Target, a tRNA-specific adenosine deaminase from Actinomycetota (possibly a single domain of it): MEHTVKITGEHKDLYRGSFRDTPDEKIMRKALCLAHAAGEKGEIPVGAVIADVNGKTIAEGFNKREESKDPTDHAEIIAIRKASQMLKDWRLSGLTLFVTMEPCTMCAGAIVTSRISRVVFGAFNNKTGSVGSRIDILRDEILNTNIEVVSGVLISECEGVLAKFFADLR

Starting design, an 86-residue minibinder: DEEVDRELDAIVAGFPDVFDDGRQPRRLMRRALTDPRYERNIRNFLRSQFRYRFRDAEDAAELLAEFEADIDELLEELAEIRRRLQ

The site combines a strand and the loop after it (target E148 to I155), a stretch of loop residues between F124 and D140, and a hydrophobic patch around I7, L14 and Y15. Binder helix 3 lies along the strand and reaches the patch, while helix 2 meets target F124, N126, S133 and R134. All structures and outcomes here are computed, and none has been checked by experiment. Each trial makes one or more swaps in the parent, the best binder so far.

## Trial 1: E66A

Binder E66, in helix 4, only grazes target T8. Swapping it for alanine is predicted to diminish binding sharply. A66 has no steady target contact, and the binder adopts a different pose. The loss of so marginal a contact does not explain the size of the effect.

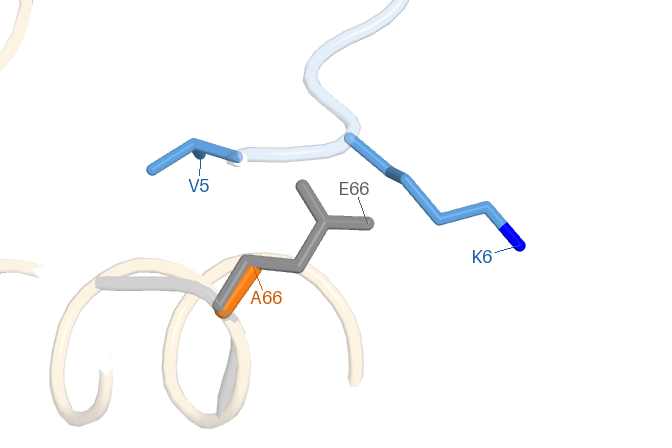
E66A near target V5 and K6, with the old binder laid onto the new pose, the old side chain in gray, the new one in orange and target residues in blue. Only one of the repeated predictions is pictured each time, with dashes for its possible hydrogen bonds; some don't hold up in repeat predictions, and the text doesn't count them.

## Trial 2: S48D

Binder S48, in helix 3, hydrogen-bonds to target R139 and the V149 backbone, and rests against V149 and V150. Aspartate here is expected to hurt badly. The variant has no reliable pose from which to read contacts. In this parent, a charged group may be hard to accommodate where a small hydroxyl meets the strand backbone.

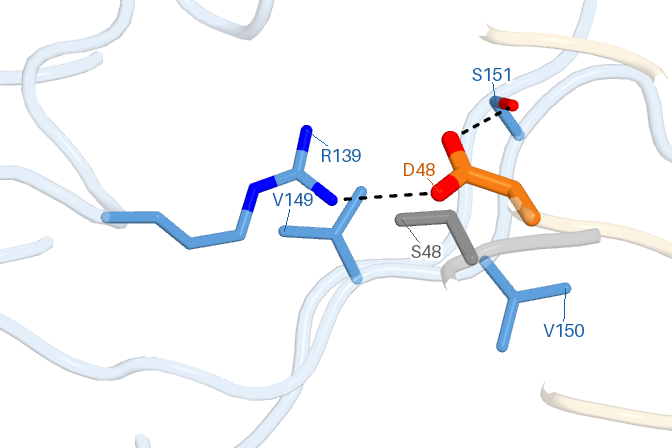
S48D with target R139, V149, V150 and S151.

## Trial 3: L74F and E77L

Both swaps fall in binder helix 4, where L74 has no lasting target contact and E77 brushes target M1. Together they are predicted to diminish binding greatly. The binder cannot be placed with confidence. The added hydrophobic bulk might disturb its own helix packing, but the interface contacts offer no explanation.

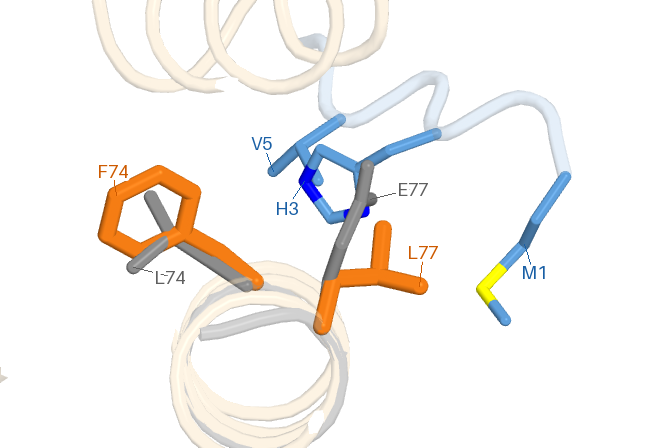
L74F and E77L laid onto the parent's pose, with target M1, H3 and V5.

## Trial 4: R40L, Y52H and E80R

Binder R40 forms a salt bridge with target D140, and binder E80 lightly touches target M1. Binder Y52 lies against target E25, V150, G152 and V153, with hydrogen bonds to E25 and the L154 backbone. The three swaps are expected to hurt severely, and no dependable pose emerges. Leucine cannot keep the salt bridge, and histidine probably lacks the reach of tyrosine, though the blame cannot be divided among the swaps.

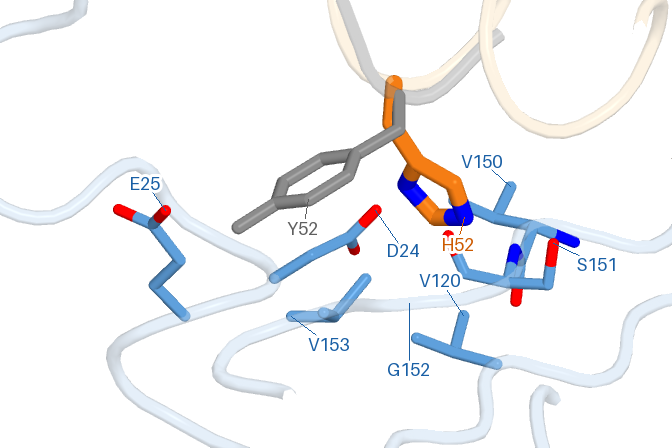
Y52H laid onto the parent's pose, with target E25 and V150 to V153.

## Trial 5: D20T and E73D

Binder D20 sits in a loop against target I155, while E73 in binder helix 4 just reaches target H3. The prediction is that this pair strongly diminishes binding. The pose becomes uncertain. Branched threonine could alter a loop shape that aspartate supports, and aspartate suits helices less well than glutamate, so either swap may contribute.

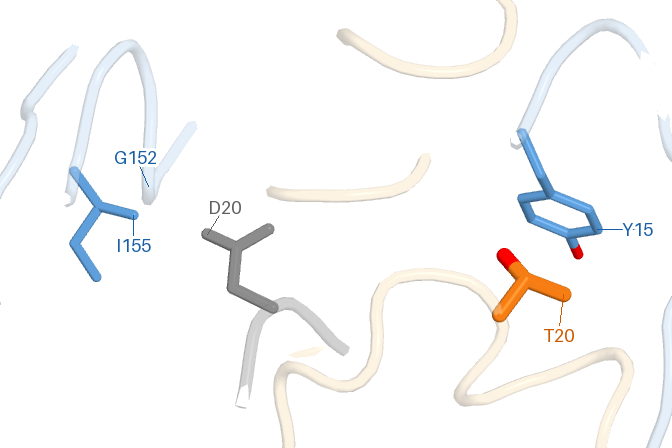
D20T laid onto the parent's pose, with target Y15, G152 and I155.

## Trial 6: D17P and Y52R

Binder loop residue D17 grazes target Y15, and binder Y52 bridges target E25 and the V150 to L154 segment. Introducing proline and arginine is expected to hurt a great deal. No binding arrangement is modelled with confidence. Flexible arginine is probably a poor substitute for a flat ring against valines and glycine. This agrees with trial 4, although neither trial changes Y52 alone.

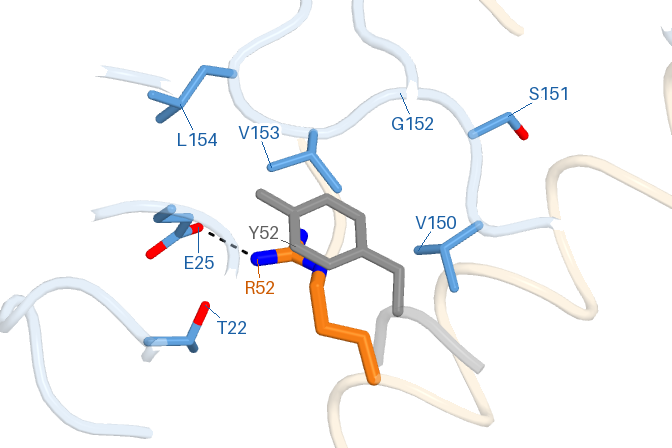
Y52R with target T22, E25 and V150 to L154.

## Trial 7: R27D and R31Q

In binder helix 2, R27 leans on target N126. Binder R31 hydrogen-bonds to the target S133 backbone and lies against R134 despite their like charges. These swaps are predicted to diminish binding steeply, leaving no trustworthy pose. Reducing positive charge near target R134 is apparently not enough, and these particular side chains may fit the loop poorly.

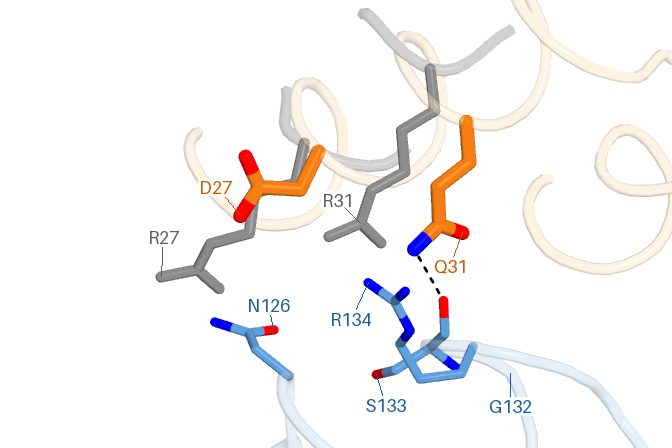
R27D and R31Q with target N126, G132, S133 and R134.

## Trial 8: E7R

Binder E7, in helix 1, makes no steady contact with the target. Reversing its charge is expected to make little difference, and the starting design remains the parent. R7 also stays clear of the target, which probably explains the tolerance. Elsewhere, binder F54 loses its packing against target L14.

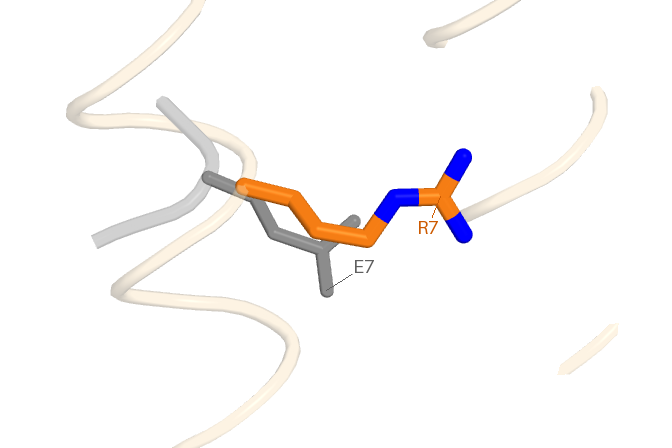
E7R, with no target residue close enough to be drawn.

## Trial 9: N41S and F45W

In binder helix 3, N41 hydrogen-bonds to the target G132 backbone and F45 sits against target F124. Serine and tryptophan together are expected to hurt markedly. The binder's position is left unresolved. Serine may be too short to reach the backbone and tryptophan too large for the space beside F124, but the two effects are not separated.

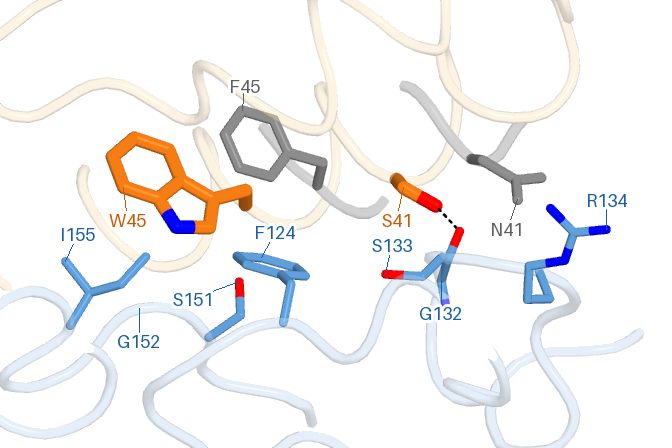
N41S and F45W with target F124, G132, S133 and S151.

## Trial 10: E58P

Binder E58 lies in the loop between helices 3 and 4, with no steady target partner. Proline at this position is predicted to boost binding, and the variant becomes the parent. P58 has no steady partner either, but binder Q24 gains a hydrogen bond to target N126 and binder S48 gains packing against target S151. Proline restricts the backbone, so it may act indirectly by steadying the arrangement of the helices.

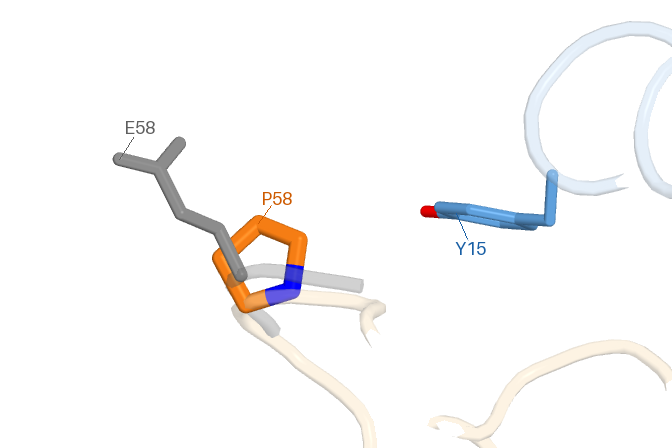
E58P with target Y15.

## Trial 11: R31Q

This swap changes only binder R31, which hydrogen-bonds to the target S133 backbone and rests against R134. On its own, it is expected to hurt substantially. No confident placement is found, so R31Q could account for the result of trial 7. The cause may be specific to glutamine or to these parents, and need not mean that arginine is indispensable.

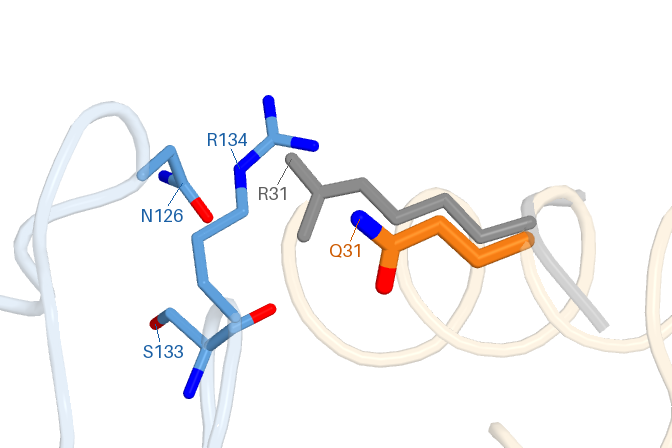
R31Q laid onto the parent's pose, with target N126, S133 and R134.

## Trial 12: E66A and A69E

Neither E66 nor A69, both in binder helix 4, contacts the target steadily in this parent. Predicted binding is essentially unchanged, and the swaps are not kept. The new residues also lack steady contacts. Binder S48 gains a hydrogen bond to target S151, while losing its packing there and its bonds to R139 and the V149 backbone. The contrast with trial 1 suggests that the effect of E66A depends on context, perhaps on binder P58 or E69.

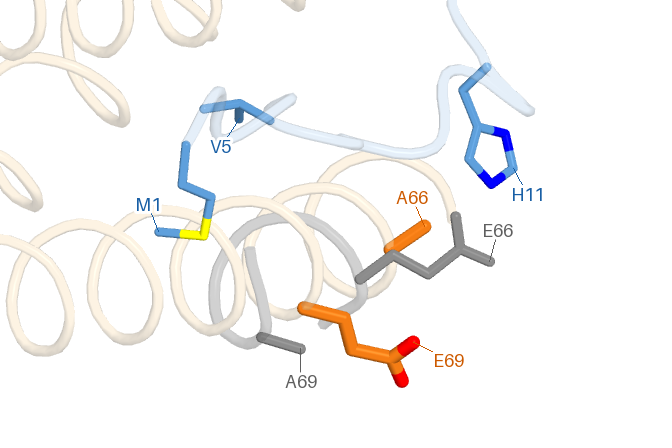
E66A and A69E with target M1, V5 and H11.

## Trial 13: P25L, S48D and E66A

Binder P25, in helix 2, and E66 have no steady target contacts. Binder S48 hydrogen-bonds to target R139 and the V149 backbone, and lies along V149 to S151. The combination is expected to help, and all three swaps pass into the new parent.

D48 forms a salt bridge with target R139 and still touches V149, while L25 and A66 make no steady contact. Binder R51 now bonds to the V149 backbone. On the debit side, binder N41 loses a hydrogen bond to the target R134 backbone, binder N44 loses its bonds to target D136 and R139, and binder D20 comes near the like-charged target E159.

S48D and E66A were each strongly unfavorable alone in the starting design. P58 or the removal of proline from helix 2 may let the binder settle so that aspartate pairs with R139, but no single swap can take the credit.

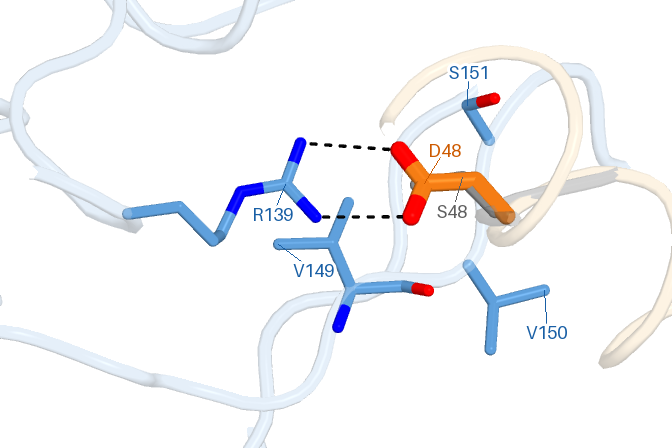
S48D with target R139 and V149 to S151.

## Trial 14: D17P and D21A

Both aspartates lie in the binder loop before helix 2. D17 skims target G9 and K12, and D21 has no steady contact. The pair is predicted to boost binding and is carried forward.

P17 settles against target K12, and A21 lightly touches target F124. Binder D20 is no longer close to target E159, and binder R27 loses its contact with target N126. A stiffer, less acidic loop may fit this edge of the site better, although either swap could be responsible. The result also points to Y52R as the likelier problem in trial 6.

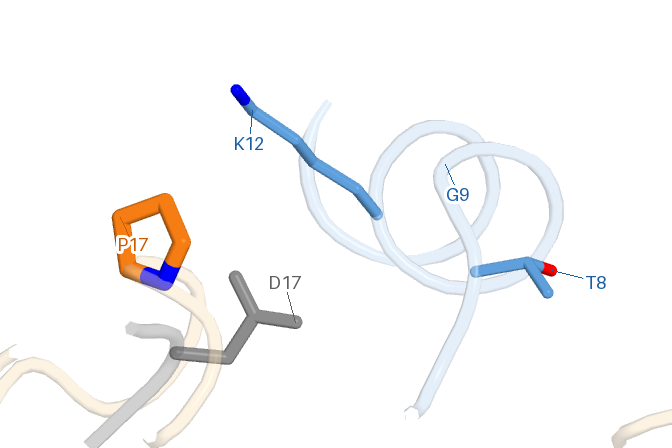
D17P with target T8, G9 and K12.

## Trial 15: R31A, D59N and D70A

Binder R31 now hydrogen-bonds to target N126 and the S133 backbone, and lies against N126 and R134. Binder D59, in a loop, grazes target H11, and D70 in binder helix 4 brushes target T4 to K6. The swaps are expected neither to help nor to hurt, so the parent stays.

A31 and A70 have no steady contacts, and N59 still grazes H11. Binder D20 gains a hydrogen bond to target S156, and binder R27 returns to target N126. These gains, with relief from the like charge of R134, may offset the lost arginine contacts. The contacts do not explain why alanine is tolerated here when glutamine was not in earlier parents.

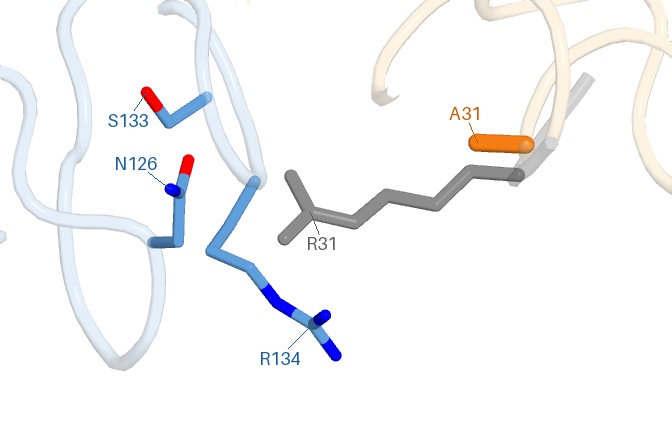
R31A with target N126, S133 and R134.

## The resulting design

The best design comes from trial 14 and carries D17P, D21A, P25L, S48D, E58P and A66 in place of E66. It has a confidently modelled interface and is predicted to bind far better than the starting design.

Final sequence: DEEVDRELDAIVAGFPPVFDAGRQLRRLMRRALTDPRYERNIRNFLRDQFRYRFRDAPDAAELLAAFEADIDELLEELAEIRRRLQ

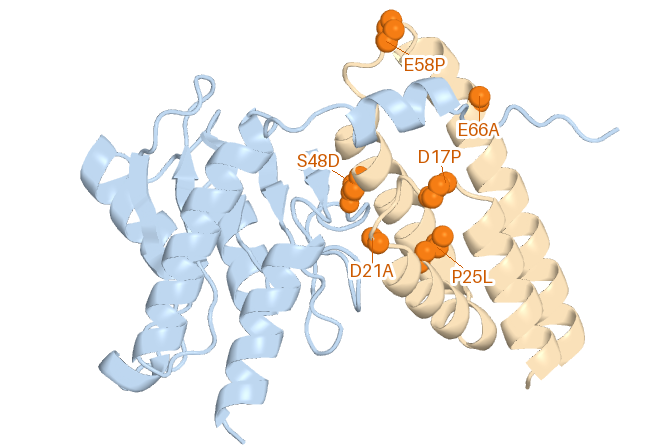
The final complex, with the target in pale blue, the binder in pale orange and side chains that differ from the start as orange spheres.

## What this target wants from a binder

The predictions favor a helix laid along target E148 to S151, with aromatic side chains on either flank. Binder Y52 offers a ring to target V150, G152 and V153 and hydrogen-bonds to E25. Binder F45 meets target F124, and binder F54 and F67, which were never varied, cover target I7. Binder position 48 suits a short polar partner for target R139: serine in the starting context, or aspartate alongside L25, P58 and A66, with binder R51 bonding to the strand backbone. Amides at binder Q24 and N41 supply hydrogen bonds to the target loop around N126, G132 and S133.

Around this core, the predictions favor proline at binder loop position 58 and the pairing of P17 with A21. They disfavor glutamine at binder position 31, although alanine is tolerated there in one combination. They also disfavor the combinations that replace Y52, shorten N41 while enlarging F45, pair D20T with E73D, or add hydrophobic bulk at positions 74 and 77. Because the predicted effects of S48D and E66A depend on the rest of the binder, a swap rejected in one parent can be worth testing again in another.